Researcher: The target is the nickel responsive regulator from Aeropyrum.
Target sequence: MVTVVSVSLPDHLVRKVDRAVEEYGFKSRSDLIKTALQTFLEDEDNKSSGSYRLIVVLSDHKSSPYVDKNIVGLIHSYSEELIALYHQILQGPYCITIAVVGGKDDWRTIVKKLRSLSGVLSVQSLPV
Starting nanobody, numbered straight along the chain: QVQLQESGGGLVAAGGSLRLSCAASGNLSFLLLMGWYRQAPGKERELVASIFYYFFTDYADSVKGRFTISRDNAKNTVYLAMASLKPEDTAVYYCAASPSYDLDLPPSDERQYDYWGQGTQVTVSS

This is the structural model for those sequences.
Amino acid sequence: MVTVVSVSLPDHLVRKVDRAVEEYGFKSRSDLIKTALQTFLEDEDNKSSGSYRLIVVLSDHKSSPYVDKNIVGLIHSYSEELIALYHQILQGPYCITIAVVGGKDDWRTIVKKLRSLSGVLSVQSLPV
Amino acid sequence: QVQLQESGGGLVAAGGSLRLSCAASGNLSFLLLMGWYRQAPGKERELVASIFYYFFTDYADSVKGRFTISRDNAKNTVYLAMASLKPEDTAVYYCAASPSYDLDLPPSDERQYDYWGQGTQVTVSS
């Protein structure tokens, strides 16, 4: 059974979708969108599985001089099983922090709290 | 309950070196923040050096280039290597540690630290 759904997307996003359809071999816009939704929804359903979570934080320590300690302290405080933590100064005022947390950790809460910190530019995560 | 025990203090001539050690014992979580404070007679206690997790070290301006903080995670021990010692470095040196970090306080604030040692005397003779 197939249900037809219509969505409105910004033109620049549609162009990126069309480029990705060609570059990555999807059959159509619908195929790409379905695959992306399946990936996201399966990830949301697996929060109690056992898979580890990789968290990547980009920060600007010039605008917020304590941000990197705040990132590390937050991850450490809210993780029950912190597997690995890595921090590196990038070019300019930017830093990257990479963490692997346990499969039963509430990584969504960790990510949400990280995004609220002053000086954090982006937070990304994926199952590993 | 965590107990901190300093060692390595003593009398040393100006220009000399000492290495302070602080061993943590008891029911330990990972000690996220460890550091050294000092208090000279009649003065307020001041931060000398701190190490946050494995990465971030901070030093008082008066000791930069002469003192080095480090930690041995396998032994839950923090060290302060002190070189080019001056009479002004004479003080009681206190080890401090905490398994937690308060985001509402500056990193150097003494209230960050849950546990404190009894102190070890360092005396630098002229």
Everything said here about structure or binding is computed; none of it has been measured.

Researcher: The first candidate carries Y101S, in CDR3. A large aromatic side chain becomes a small polar one. How does it compare with the parent sequence?

Modeller: Its predicted binding is weaker, so Y101 stays. In the parent sequence, Y101 lies against K69, N70 and G73 of the target and hydrogen-bonds to N70. The model can't place S101 with confidence. Serine is probably too small to replace the tyrosine's broad surface.

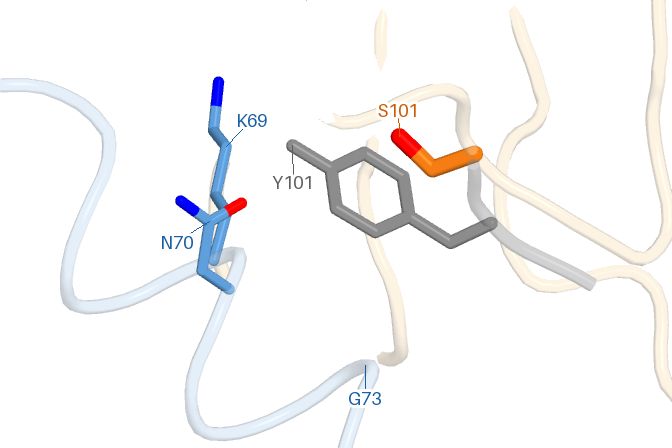
Y101S in close-up, with the old side chain gray, the new one orange and target residues K69, N70 and G73 blue. The close-ups each come from a single predicted structure, whose polar contacts are dashed; the description keeps to bonds found in a majority of the models.

Researcher: Next is D58G, in CDR2, which removes a negatively charged side chain altogether. What happens?

Modeller: This candidate is far less likely to bind, by the model, and D58 is kept. D58 forms a salt bridge with the target's K69. Glycine has no side chain and no charge, so it can't form that bridge, which likely explains much of the drop. The pose around G58 is itself uncertain.

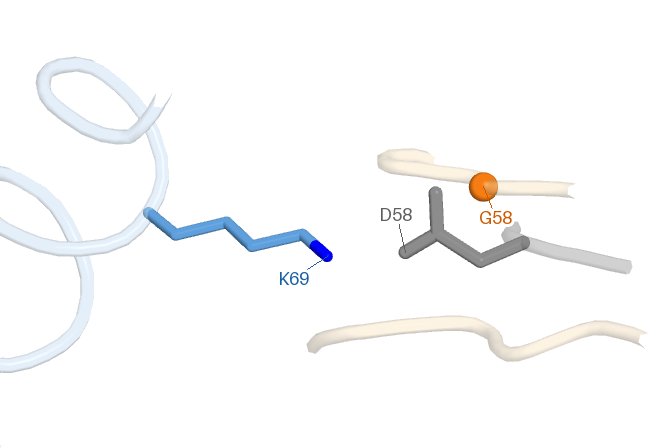
D58G in close-up, beside target residue K69.

Researcher: Now two changes together: F52Y in CDR2 + P106Y in CDR3. One adds a hydroxyl to an aromatic ring; the other swaps a proline for a tyrosine. Does the pair help?

Modeller: No, predicted binding is weaker, and neither change is kept. F52 sits against K69, V72 and G73 of the target, while P106 only grazes Y66. Neither tyrosine is placed confidently. The contacts don't explain the loss, and with both changes made at once, it can't be assigned to either.

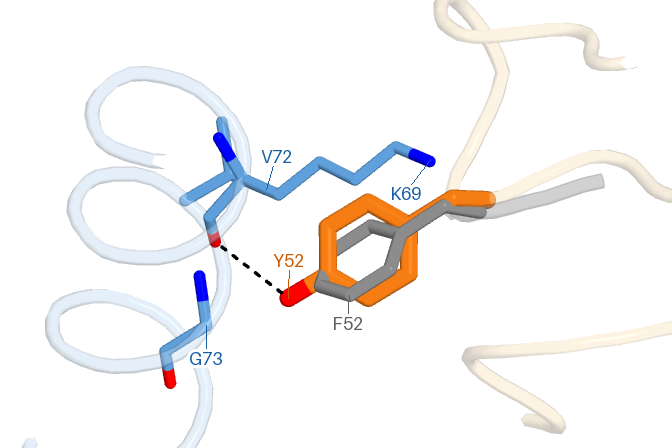
F52Y in close-up, with target residues K69, V72 and G73.

Researcher: The following candidate also has two changes: Y53F in CDR2 + P107D in CDR3. The first removes only a hydroxyl, and the second puts an acid where a proline was. How does it fare?

Modeller: Predicted binding is far weaker, so the parent sequence is unchanged. There, Y53 touches V72 and L85 of the target, and P107 rests on Y66 and K69. An acid near K69 might look attractive on charge alone, yet the model finds no dependable position for D107, or for F53. Which change does the damage remains open.

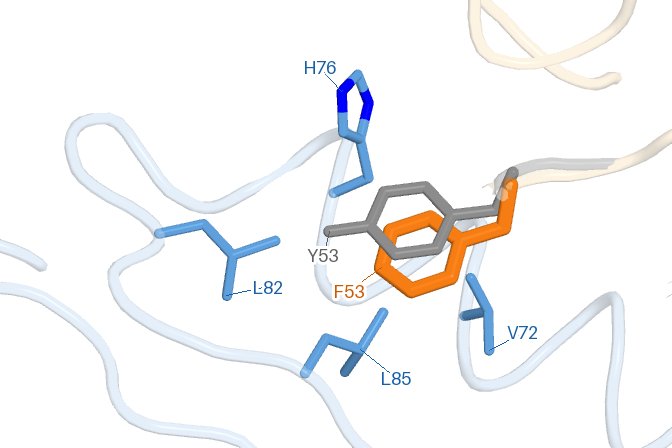
Y53F, laid onto the earlier design's pose, near target residues V72, H76, L82 and L85.

Researcher: Consider F56W, in CDR2. It stays aromatic but gets bigger. Is that an improvement?

Modeller: It is less likely to bind, by the model, and F56 remains. F56 nestles among D68, K69, V72 and H87 of the target. W56 has no reliable placement there. One inference is that tryptophan is too large for the space that phenylalanine fills.

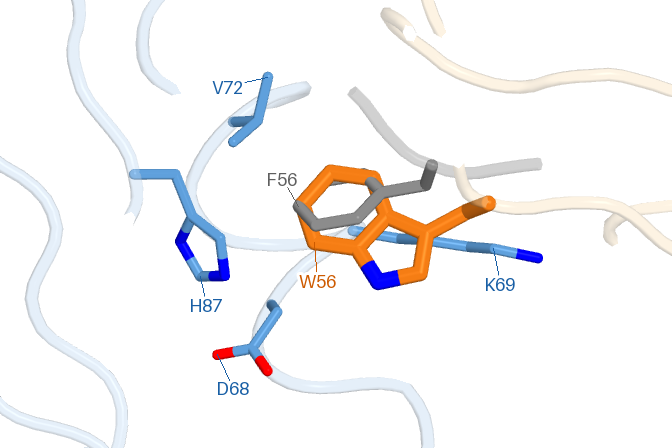
F56W in close-up, among target residues D68, K69, V72 and H87.

Researcher: What about the opposite direction at the same position, F56G, which removes the side chain?

Modeller: That too gives weaker predicted binding, and the parent sequence keeps its phenylalanine. The starting contacts are the same four target residues, D68, K69, V72 and H87. Glycine has no side chain to cover them, which probably accounts for the loss, though the variant's pose is not trustworthy in detail.

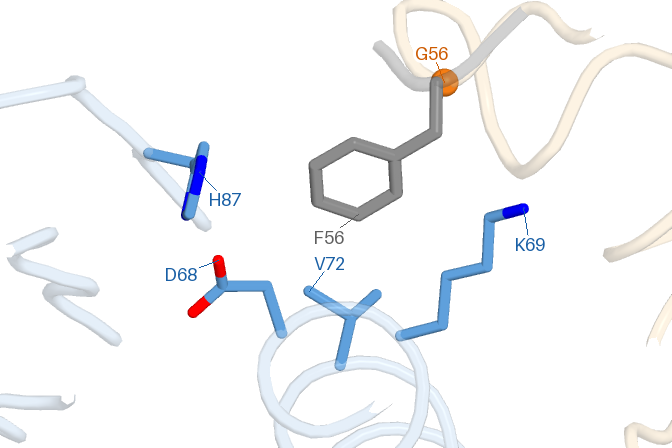
F56G, laid onto the earlier design's pose, with target residues D68, K69, V72 and H87.

Researcher: Back to position 52 in CDR2, this time with F52L alone. The side chain is still greasy but no longer aromatic. Does leucine serve as well?

Modeller: Not according to the predictions: binding comes out weaker, and F52 is retained. The phenylalanine covers K69, V72 and G73 of the target, whereas L52 can't be positioned with confidence. Leucine keeps the greasy character but lacks the flat ring, so the aromatic surface itself may matter here.

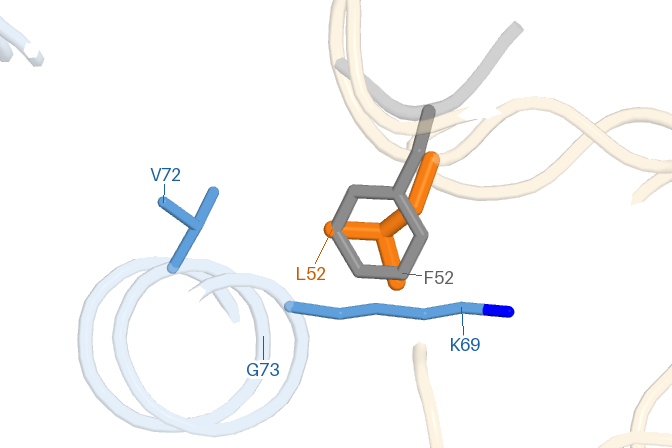
F52L in close-up, with target residues K69, V72 and G73.

Researcher: The next candidate alters both of those CDR2 positions: F52G + F56H. One ring disappears and the other becomes a smaller, more polar one. What does the model say?

Modeller: It is far less likely to bind, by the model, so both phenylalanines stay. Between them they cover D68, K69, V72, G73 and H87 of the target, with K69 and V72 touched by both. Neither replacement has a confident pose. Losing greasy aromatic surface is a likely cause, but the pair doesn't show how the loss divides.

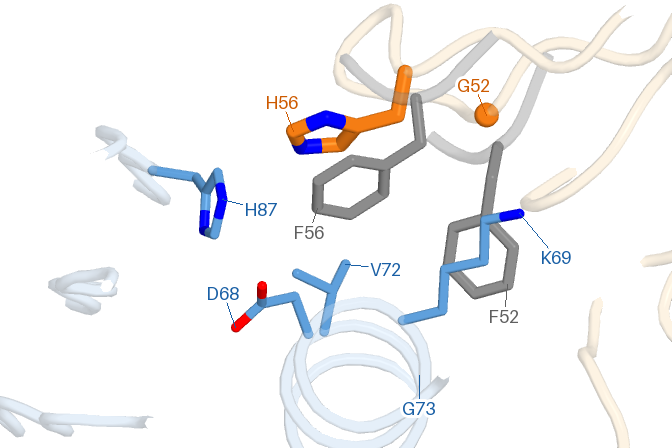
F56H and F52G, laid onto the earlier design's pose, near target residues D68, K69, V72, G73 and H87.

Researcher: Y53V, also in CDR2, replaces an aromatic with a small, greasy, branched side chain. On its own, how does it do?

Modeller: Predicted binding is far weaker, and Y53 is kept. The tyrosine reaches V72 and L85 of the target; V53 has no pose worth trusting. Valine is greasy too, so the likelier problem is its smaller size and missing ring.

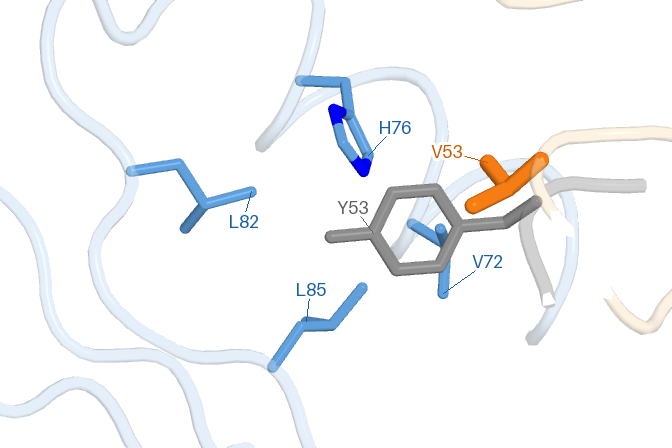
Y53V in close-up, near target residues V72, H76, L82 and L85.

Researcher: Now L32H in CDR1 + L103Q in CDR3. Two greasy leucines become polar side chains. Is that tolerated?

Modeller: It isn't: the candidate is far less likely to bind, by the model, and the parent sequence keeps both leucines. L32 leans on H76 of the target and L103 on N70. Neither H32 nor Q103 is confidently placed. Polar groups probably suit these spots less well than greasy ones, though the two effects can't be separated.

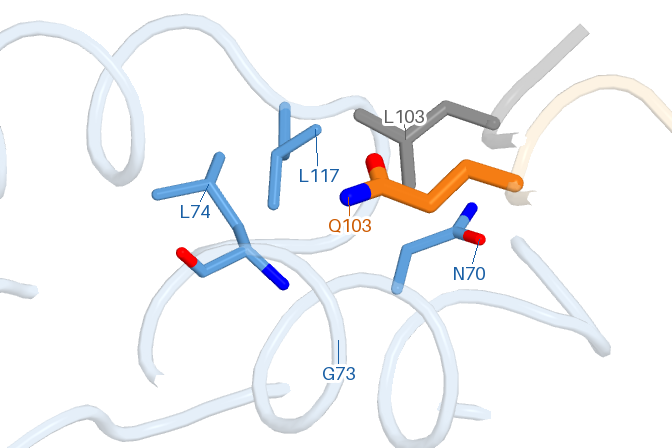
L103Q in close-up, near target residues N70, G73, L74 and L117.

Researcher: P106V, in CDR3, trades a rigid proline for a greasy, branched valine. What is the result?

Modeller: Predicted binding is stronger, and V106 joins the parent sequence. P106 had only slight contact with the target's Y66, while V106 rests firmly against it. A modest greasy side chain seems to suit the side of that tyrosine.

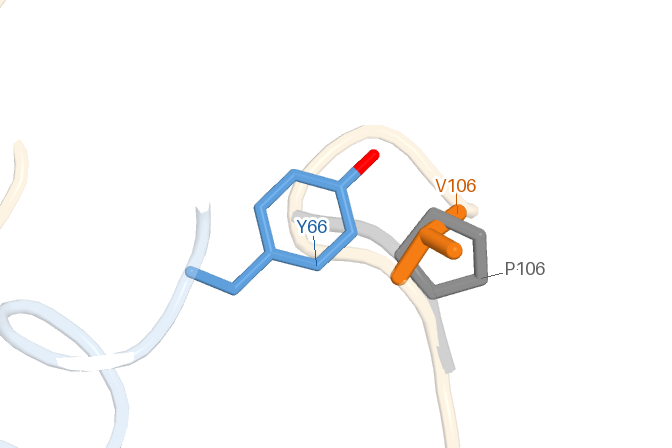
P106V in close-up, against target residue Y66.

Researcher: With V106 in place, S100G removes a small polar side chain from CDR3. Any effect?

Modeller: Predicted binding is essentially unchanged, so S100 stays. Neither S100 nor G100 has a lasting contact with the target. That fits the flat result, since there is little here for the change to gain or lose.

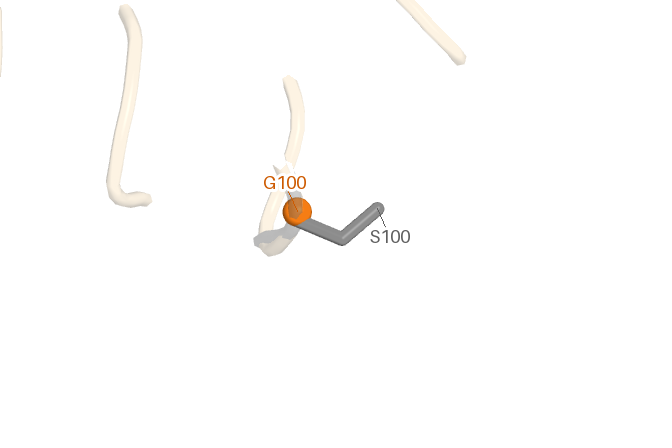
S100G in close-up, where no target residue is near enough to be drawn.

Researcher: Two CDR3 changes come next: Y101L + S108D. One swaps an aromatic for a smaller greasy side chain, and the other introduces a negative charge. How do they do together?

Modeller: Predicted binding is stronger, and both changes are carried forward. Y101 had touched K69, N70 and G73 of the target, with a hydrogen bond to N70. L101 keeps only G73, but its backbone now hydrogen-bonds to S77. S108 had no steady contact, whereas D108 sits against Y66 and forms a salt bridge with K69. L103, itself unaltered, also gains contact with Y78. The new charge pairing is a plausible contributor, but the two changes were not tested apart.

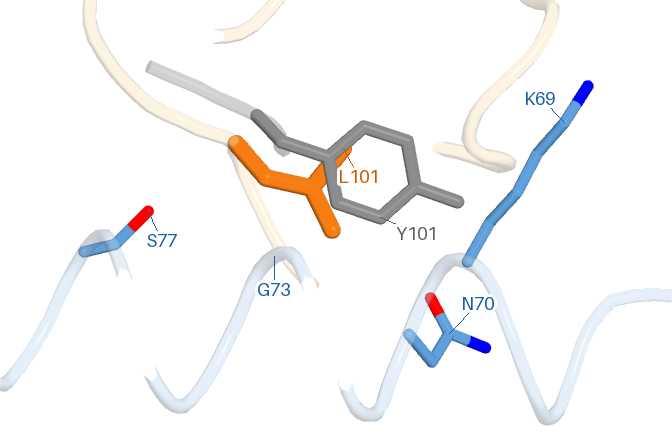
Y101L in close-up, with target residues K69, N70, G73 and S77.

Researcher: On that updated parent sequence, F55K puts a long, positively charged side chain in CDR2 in place of an aromatic. Does the target accept it?

Modeller: The candidate is far less likely to bind, by the model, and F55 remains. F55 covers V72, L85, Y86 and H87 of the target, a largely greasy and aromatic patch. K55 has no settled position. A charged lysine is probably a poor match for those neighbors.

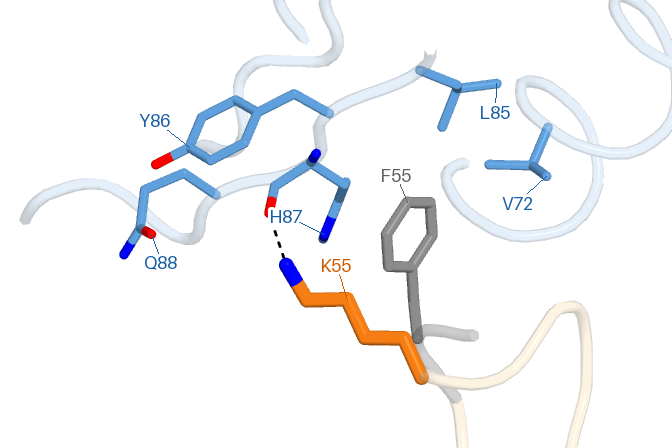
F55K in close-up, near target residues V72, L85, Y86, H87 and Q88.

Researcher: Position 56 comes up again with F56D, an acid in place of the ring. K69 is a target lysine; could it welcome the charge?

Modeller: The predictions don't bear that out: binding is far weaker, and F56 stays. The ring touches K69, but also D68, V72 and H87, and D56 isn't placed reliably among them. A small acid gives up the greasy bulk and brings a negative charge near D68, which likely outweighs any attraction to K69.

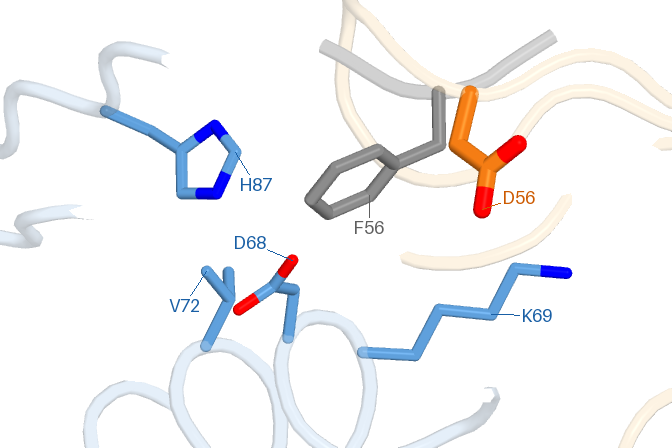
F56D in close-up, among target residues D68, K69, V72 and H87.

Researcher: Then F30S, in CDR1, where a large aromatic gives way to a small polar side chain. What does that do?

Modeller: Predicted binding is stronger, and S30 is carried forward. F30 had rested on the target's H76; S30 meets the same residue through a backbone hydrogen bond instead. The ring is evidently dispensable in the model, although the contacts alone don't fully explain the gain.

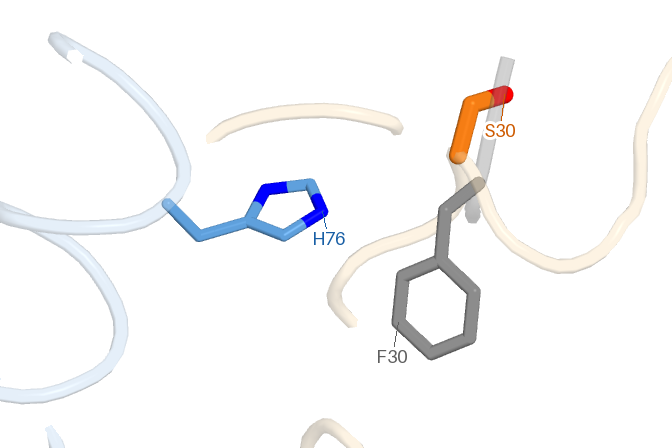
F30S in close-up, beside target residue H76.

Researcher: Where does that leave the best design?

Modeller: It is the parent sequence as it now stands, with F30S + Y101L + V106 in place of P106 + S108D. Its predicted binding is far stronger than the starting nanobody's, though the modelled interface is only moderately confident.
Final nanobody: QVQLQESGGGLVAAGGSLRLSCAASGNLSSLLLMGWYRQAPGKERELVASIFYYFFTDYADSVKGRFTISRDNAKNTVYLAMASLKPEDTAVYYCAASPSLDLDLVPDDERQYDYWGQGTQVTVSS

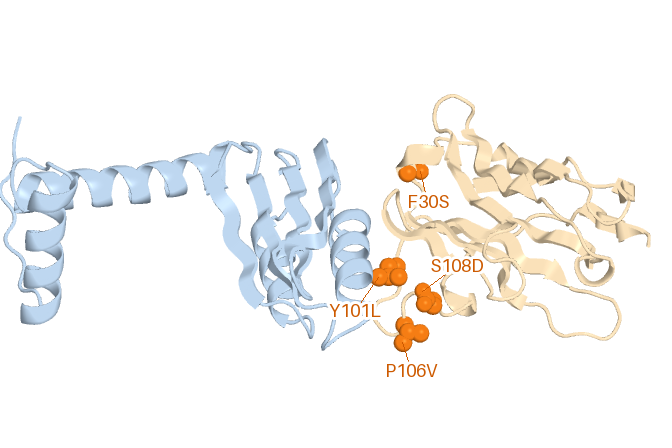
The whole final complex, with the target pale blue, the binder pale orange and the side chains that differ from the start shown as orange spheres.

Researcher: So what does this target want from a binder?

Modeller: The predictions favor an aromatic core in CDR2. F52, Y53, F55 and F56 cover the target's V72 and its surroundings, and no replacement tried at any of them helped. At 56, larger, smaller, polar and acidic substitutes all lost. Leucine fell short at 52, valine at 53 and lysine at 55; the other losses at 52 and 53 came in pairs, so they say less.

Charge pays where it meets K69. D58 is worth keeping, and D108 appears useful, though it arrived alongside L101. An acid isn't welcome just anywhere near that lysine: F56D did badly, as did P107D, paired with Y53F.

Around the edges, the model favors a modest greasy side chain at 106, against Y66. Position 101 accepts leucine, at least with D108 present, but not serine in the original setting. Leucines at 32 and 103 look preferable to polar groups, with the doubt that those were changed together. Position 30 does better with serine than with phenylalanine, and position 100 hardly matters, at least for serine versus glycine. What to avoid, then, is shrinking or charging the CDR2 aromatics, or removing the acid that pairs with K69.